User: How can a nanobody cover a leucine-rich helical surface while accommodating the charged residues at its edge? My target is an ETS domain-containing protein from Latimeria chalumnae.

Target: SGPIQLWQFLLELLLDRSTQSVISWTGDGWEFKLSDPNEVAKLWGRRKNKPKMNYEKLSRGLRYYYHKNIIHKTGGKRYVYRFVCDVQSLLGKTAEELHAILDVRARDQN

Starting nanobody: QVQLQESGGGLVQAGGSLRLSCAASGSLDSLAFLGWYRQAPGKLRELVAAILLRVLLIYADSVKGRFTISRDNAKNTVYLQMNSLKAEDTAVYYCNARPMEDLDLYQYWGQGTQVTVSS

This is the structural model for those sequences.
């Protein structure tokens, strides 16, 4: 159990109903959108005790995940990403089951 | 690597209450999934309640409003408070955990504790 990694933190926020306004599932599998990327970065900075954290730095962390096959960027959509690691096995729920629990509806996300 | 120890099962009259405990060998914050399953004779094991990533509480429809899952991080223990018990709740209850850092499909199970609800 090492220190929390960015992808784990984002997944925590995605399961927290109180943060759905800043980060949320799009309804298409494990795809998610940072609706308020600066607030997400601020929350991440608080978790890591890094007060100068911002979205530019957070997004570099996300790009690190692309070749590690943890998170990929959804092309053509700003602030939209997708977990490509095995979240289903980690949480014991399919994406569809989790969306139903969290009352997520598929919609056009920009 | 994660050890789980259940306690609190027993015989109780219908309408009564029990509280199950599951002590984990390490920090609950290292677990992506921590919760309870149950299995009655001749039935498939079913999810009862769980805490996902420390933030999301989920319940089976059959127990919503009657059962409450909670945790005590200082004691590394998760609880299942079972109120308004029914004969249908009779089963062996198992604690289950899935580590956050391990994307392998391993799950860790406790030994189980029997809950018997009599009329």
């Amino acid at each position: 159990s090492g220190p929390i990694q960015l992808w784990q933190f984002l997944l925590e926020l995605l399961l927290d109903r109180s943060t759905q306004s800043v980060i949320s599932w799009t309804g298409d599998g494990w795809e998610f959108k940072l609706s308020d990327p600066n607030e997400v970065a601020k929350l991440w900075g608080r978790r890591k005790n890094k007060p100068k954290m911002n979205y530019e730095k957070l997004s570099r962390g996300l790009r690190y995940y692309y070749h590690k096959n943890i998170i990929h960027k959804t092309g053509g959509k700003r602030y939209v990403y997708r977990f490509v690691c095995d979240v289903q096995s980690l949480l014991g729920k399919t994406a569809e089951e989790l969306h139903a629990i969290l009352d997520v509806r598929a919609r056009d996300q920009n | 690597q994660v050890q789980l120890q259940e306690s609190g099962g027993g015989l109780v009259q219908a309408g009564g209450s029990l509280r199950l405990s599951c002590a984990a060998s390490g920090s609950l914050d290292s677990l992506a999934f921590l919760g309870w399953y149950r299995q009655a004779p001749g039935k498939l094991r079913e999810l009862v309640a769980a805490i996902l990533l420390r933030v999301l509480l989920i319940y089976a429809d059959s127990v919503k409003g009657r059962f409450t899952i909670s945790r005590d991080n200082a004691k590394n223990t998760v609880y299942l408070q079972m109120n308004s018990l029914k004969a249908e709740d009779t089963a062996v209850y198992y604690c289950n955990a899935r580590p956050m850092e391990d994307l392998d499909l391993y799950q860790y199970w406790g030994q189980g504790t029997q809950v018997t609800v009599s009329s």

Expert: It has to fit nonpolar side chains together without burying unpaired charges. Every structure and binding verdict here comes from computation rather than experiment. Numbering is sequential along each chain, and each mutant is compared with its parent, the best design so far.

User: Good or bad for binding: L53Q, I58V and M100L?

Expert: Very bad, by prediction. Binder Leu53, in CDR2, sits against target Leu11, Glu12, Leu15 and Leu91, a largely oily patch that may suit a polar amide poorly. The mutant has no reliable pose, however, and any of the mutations could contribute.

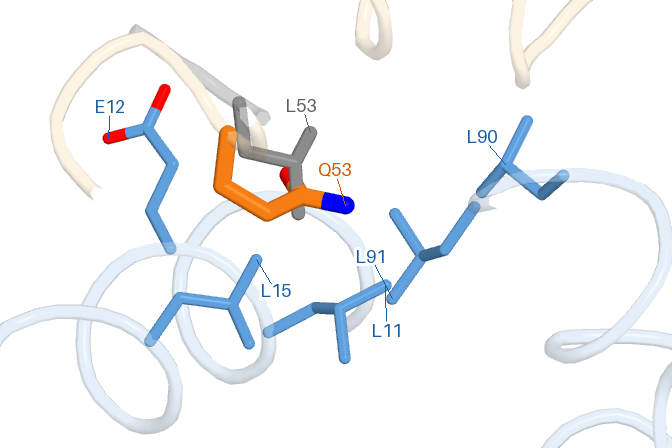
L53Q is overlaid on the parent's pose near target Leu11, Leu15 and Leu91, with the old side chain gray, the new orange and target residues blue. Each close-up shows one of several predicted models, with close polar atoms joined by dashes; the text counts only contacts that most of the models share.

User: Are S30E and L53Y expected to increase affinity?

Expert: No; a large decrease is expected. Binder Ser30 only grazes target Ser1, so a bulky tyrosine at the well-packed position 53 seems the likelier cause, though no dependable structure confirms it.

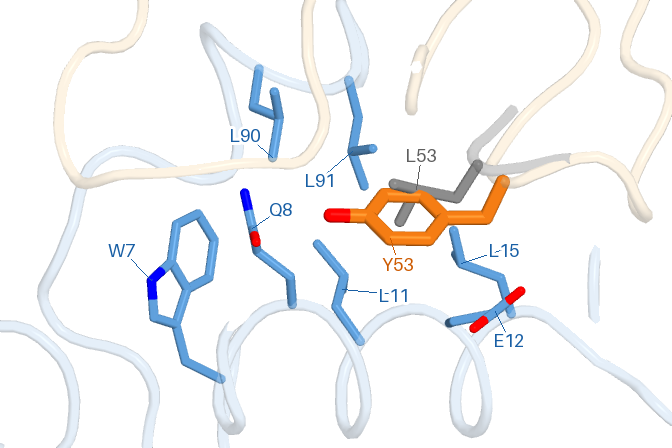
L53Y is shown with target Leu11, Glu12 and Leu15.

User: Can I order A32G with L53Q without worrying about losing binding?

Expert: No, predicted binding drops sharply. Glycine removes the methyl group that binder Ala32, in CDR1, rests on target Leu90, and glutamine again brings polarity to the leucine patch. The new contacts are uncertain.

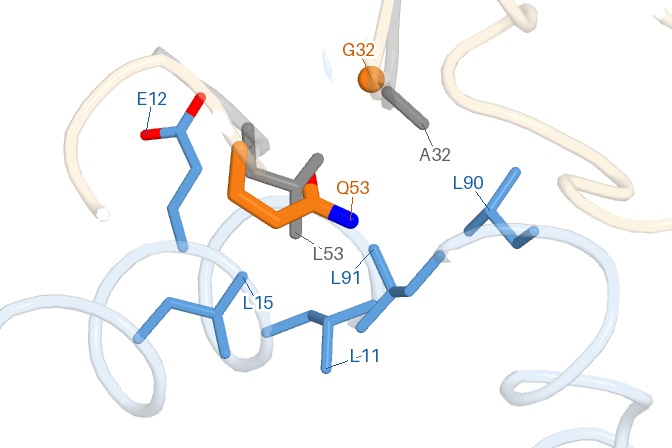
L53Q and A32G are overlaid on the parent's pose near target Leu11, Leu15 and Leu90.

User: Describe the change in predicted affinity from L53F, L56I and E101K.

Expert: It falls steeply, leaving no trustworthy pose. In the parent, Leu56 meets target Leu15, Ile101 and Leu102, while binder Glu101 hydrogen-bonds to the backbone of target Ser1 and Gly2. Altered hydrophobic shapes or the reversed charge could be responsible.

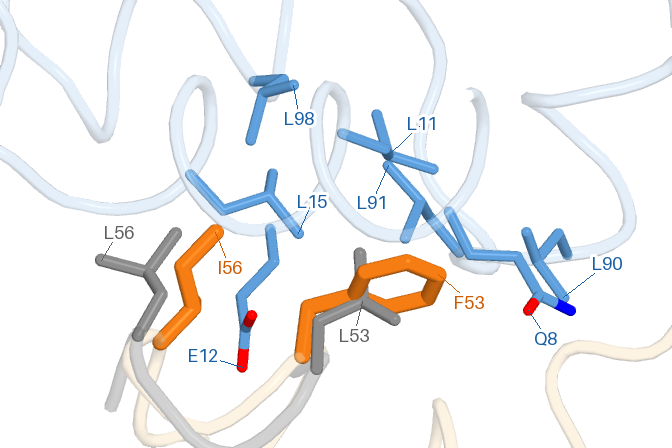
L53F and L56I are shown with target Leu11, Leu15 and Leu91.

User: Does the nanobody bind better with A32G and M100L?

Expert: No, it is predicted to bind worse. Binder Ala32 touches target Leu90, and binder Met100, in CDR3, lies against target Gln8. The mutant cannot be placed reliably, so contacts do not explain the loss.

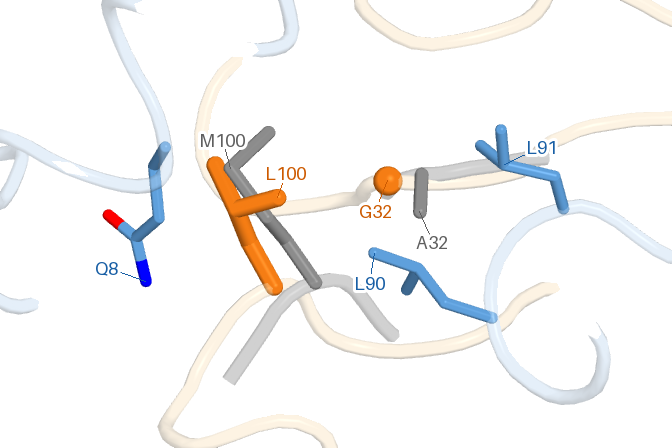
M100L and A32G are shown with target Gln8, Leu90 and Leu91.

User: Does the L52V, V55G mutant show enhanced affinity over the parent?

Expert: No, modelled affinity is greatly diminished. Binder Leu52 only brushes the surface, but binder Val55 leans on target Leu15 and Asp16. Glycine may sacrifice that packing and loosen CDR2, although the resulting pose is unclear.

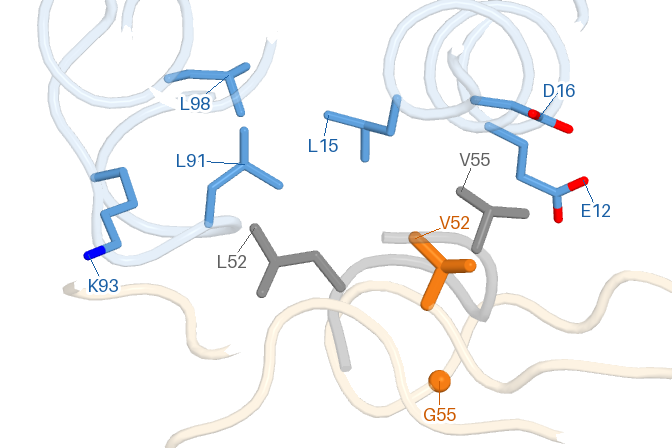
L52V and V55G are shown with target Leu15, Asp16 and Leu91.

User: Good or bad for binding: L53F, L56V and L103E?

Expert: Very bad, in the prediction, with no settled pose. Binder Leu103 covers target Trp7 and Cys85, where a carboxylate would probably be costly to bury. Two CDR2 leucines also change shape, so the cause is unresolved.

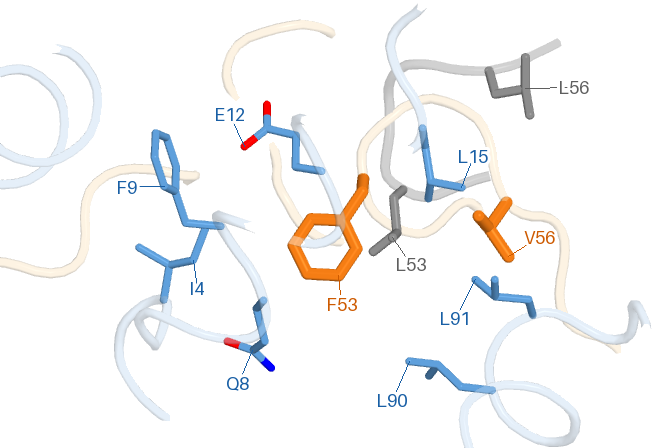
L53F and L56V are shown with target Gln8, Glu12 and Leu15.

User: Are A32G and D104V expected to increase affinity?

Expert: No; a large decrease is expected. Binder Ala32 loses the methyl group beside target Leu90, while binder Asp104 has no lasting contact to lose. Without a credible mutant structure, the size of the drop is unexplained.

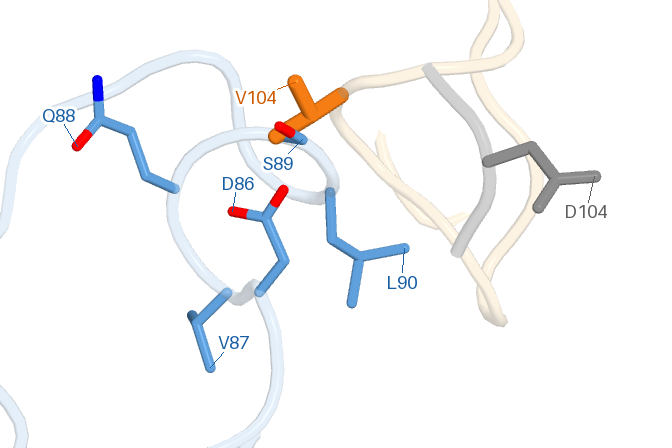
D104V is overlaid on the parent's pose near target Asp86, Ser89 and Leu90.

User: Can I order A32N, V55I and E101Y without risking binding?

Expert: No, computed binding falls a long way, and the pose is uncertain. Asparagine puts a polar group near target Leu90, isoleucine adds bulk by target Leu15, and tyrosine replaces a hydrogen-bonding carboxylate. Any could matter.

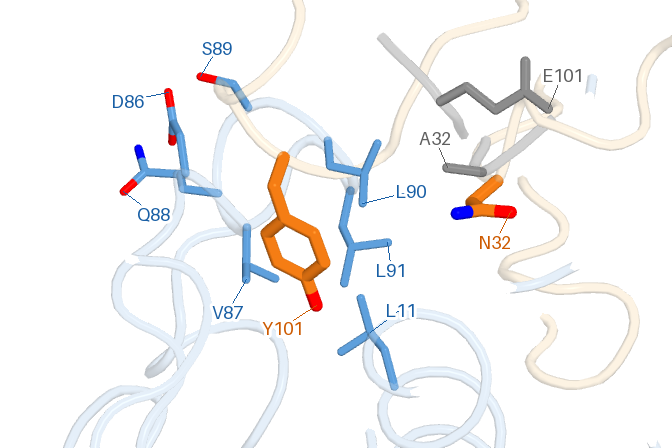
E101Y and A32N are overlaid on the parent's pose near target Ser89, Leu90 and Leu91.

User: How does predicted affinity change with A32V and L56M?

Expert: It falls sharply. Both binder positions stay nonpolar, which suggests that shape matters near target Leu90 or around target Leu15, Ile101 and Leu102. The new packing cannot be established.

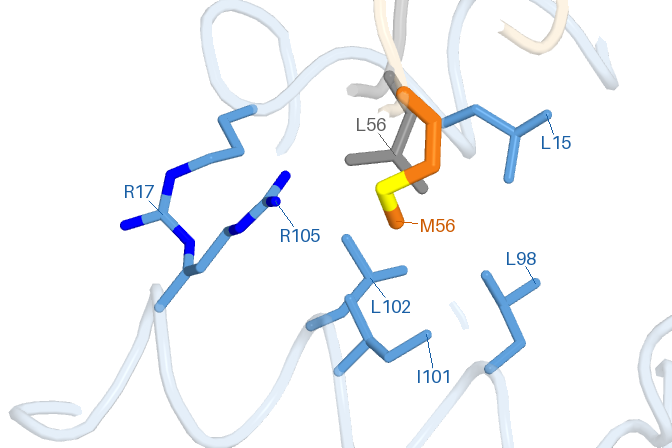
L56M is shown with target Leu15, Ile101 and Leu102.

User: Does the nanobody bind better with R54N, R98M and L103F?

Expert: No, far worse by prediction. Binder Arg54 forms a salt bridge with target Glu12, which neutral asparagine cannot replace. Binder Arg98 skims target residues 89 to 92, and position 103 gains a ring. No reliable pose separates these effects.

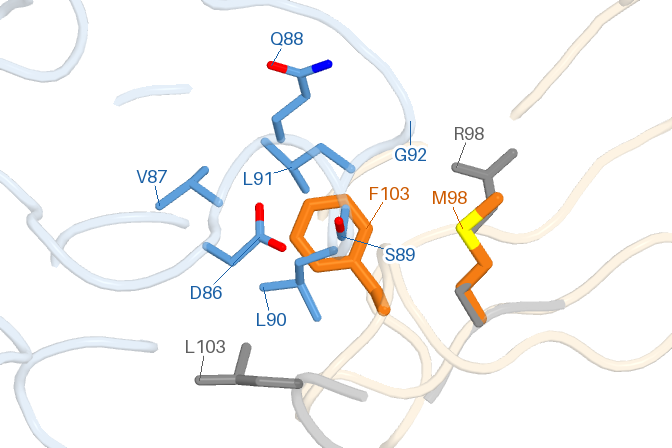
L103F and R98M are overlaid on the parent's pose near target Ser89, Leu90 and Gly92.

User: Does the P99A, M100L mutant show enhanced affinity over the parent?

Expert: Yes, predicted affinity is greatly enhanced, and this becomes the parent. Where binder Met100 meets target Gln8, Leu100 nestles against target Trp7, Cys85 and Leu90, a more hydrophobic setting. Binder Arg98 and Leu105 also gain packing on target Leu90, while packing is lost between binder Glu101 and target Ser1, and binder Leu103 and target Trp7.

Position 99 hardly touches the target either way. Since M100L also appears in losing mutants, removing proline may let CDR3 seat the leucine, but neither mutation is tested alone.

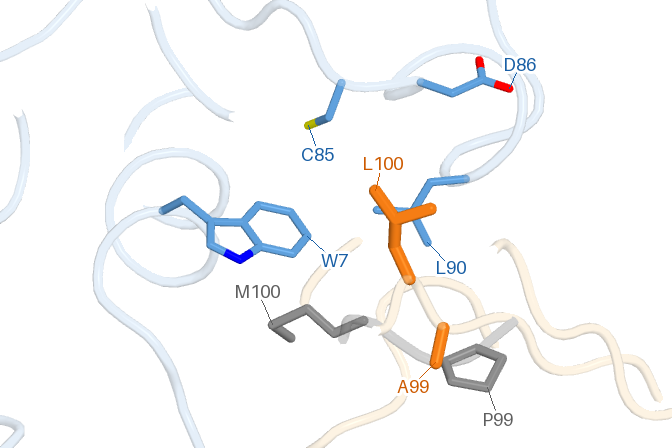
M100L and P99A are shown with target Trp7, Cys85 and Leu90, the old binder overlaid on the new pose.

User: Good or bad for binding: S30G, A32G and L53Q?

Expert: Very bad, as modelled, with no dependable pose. Binder Leu53 now contacts target Leu11, Glu12 and Leu15. Glutamine again seems a poor match, though the two glycines could contribute.

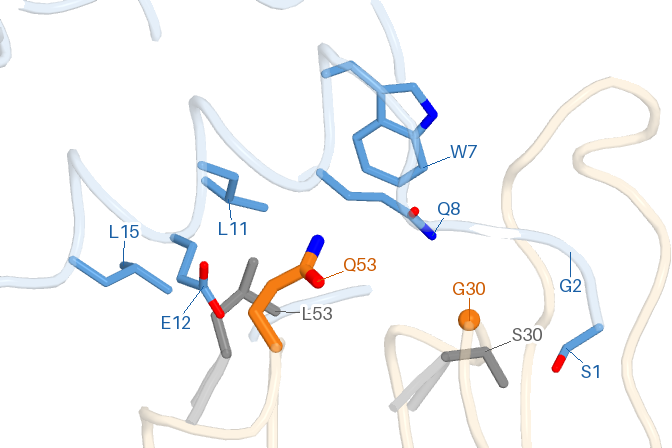
L53Q and S30G are shown with target Gln8, Leu11 and Leu15.

User: Are L31F and A32G expected to increase affinity?

Expert: No; essentially no change is expected, so the parent stays. Binder position 31 makes no persistent contact with either side chain, and Gly32 only brushes target Leu90 and Leu91. The alanine's packing therefore looks dispensable in this parent.

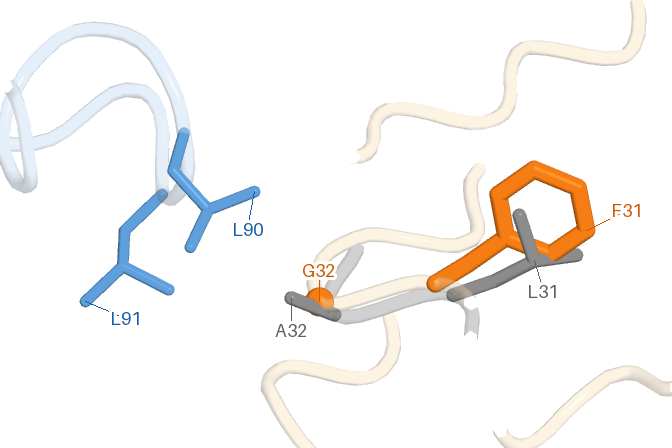
A32G and L31F are shown with target Leu90 and Leu91.

User: Can I order S30G, A32G and L53M without worrying about losing binding?

Expert: Yes, binding is predicted to improve, and all three carry forward. Binder Met53 keeps the leucine's contacts and adds target Gln8 and Leu91, while both glycines touch only lightly. The same glycines with Gln53 fare far worse, so position 53 decides between those mutants. Methionine's flexible, nonpolar chain plausibly molds to the patch.

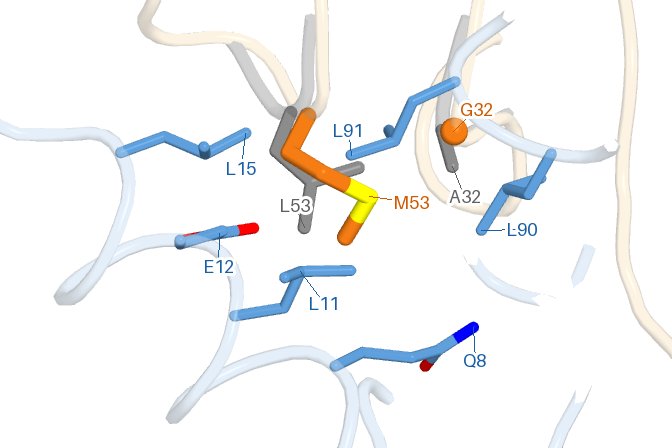
L53M and A32G are shown with target Gln8, Leu11, Leu15 and Leu91.

User: Describe the change in predicted affinity from G32F, L56V and L100I.

Expert: It falls steeply. Binder Leu100 fits against target Trp7, Cys85, Asp86 and Leu90, and branching nearer the backbone might spoil that fit. With the pose uncertain, the shortened Val56 and bulky Phe32 are also suspects.

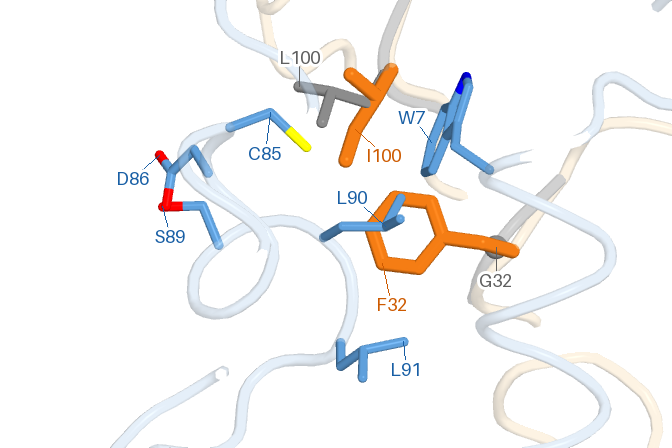
L100I and G32F are overlaid on the parent's pose near target Trp7, Cys85 and Leu90.

User: Does the nanobody bind better with G32F, R54S and R98S?

Expert: No, predicted binding is far worse. Binder Phe32 gains contacts with target Trp7, Gln8, Leu11 and Leu90, but binder Leu100 loses target Cys85 and Asp86, possibly through crowding. Binder Ser54 gives up the salt bridge. Binder Ser98 loses the arginine's packing, and its backbone hydrogen-bond partner shifts from target Ser89 to Leu90. The ring's new contacts apparently cannot compensate.

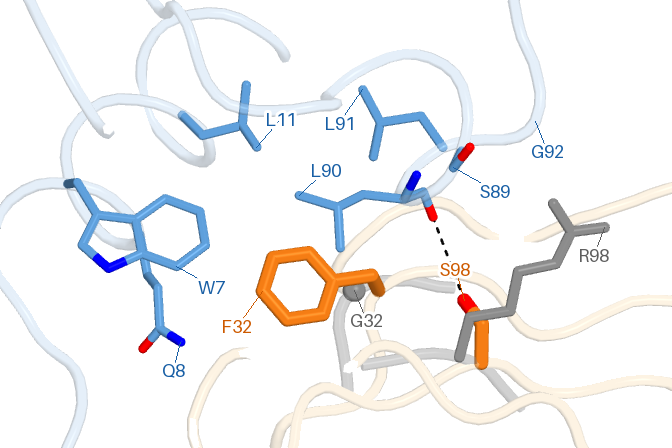
G32F and R98S are shown with target Trp7, Leu11, Ser89 and Leu90.

User: Which design is best overall?

Expert: The one carrying S30G, A32G, L53M, P99A and M100L, predicted to bind far better than the start: QVQLQESGGGLVQAGGSLRLSCAASGSLDGLGFLGWYRQAPGKLRELVAAILMRVLLIYADSVKGRFTISRDNAKNTVYLQMNSLKAEDTAVYYCNARALEDLDLYQYWGQGTQVTVSS

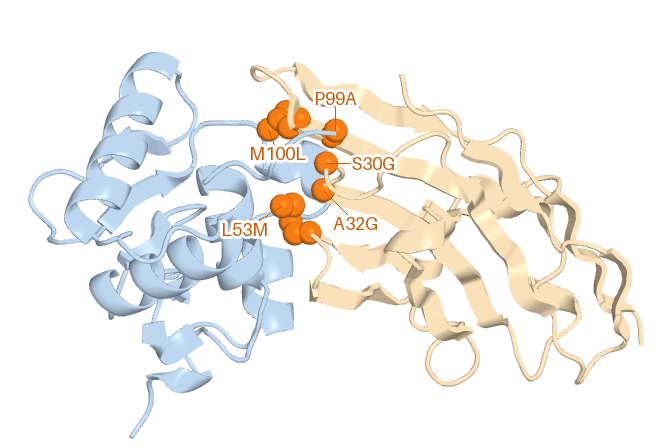
The final complex shows the target pale blue, the binder pale orange and side chains that differ from the start as orange spheres.

User: What does this target want from a binder?

Expert: The predictions favor two closely fitted hydrophobic clusters. In CDR2, flexible Met53 covers target Leu11, Leu15 and Leu91, while binder Val55, Leu56 and Ile58 extend coverage across target Leu15, Ile101 and Leu102. In CDR3, Leu100, paired with Ala99, fills the space by target Trp7, Cys85 and Leu90, supported by binder Leu103 and Leu105.

At the edges, the favored design keeps Arg54 for its salt bridge to target Glu12 and Arg98 for its hydrogen bond to the backbone of target Ser89. Binder position 32 stays small.

The predictions disfavor mutants with glutamine or aromatic rings at 53, anything larger than alanine at 32, or replacements for Arg54, Leu56 or Leu103. Those mutations always come with others, so each warning is an inference.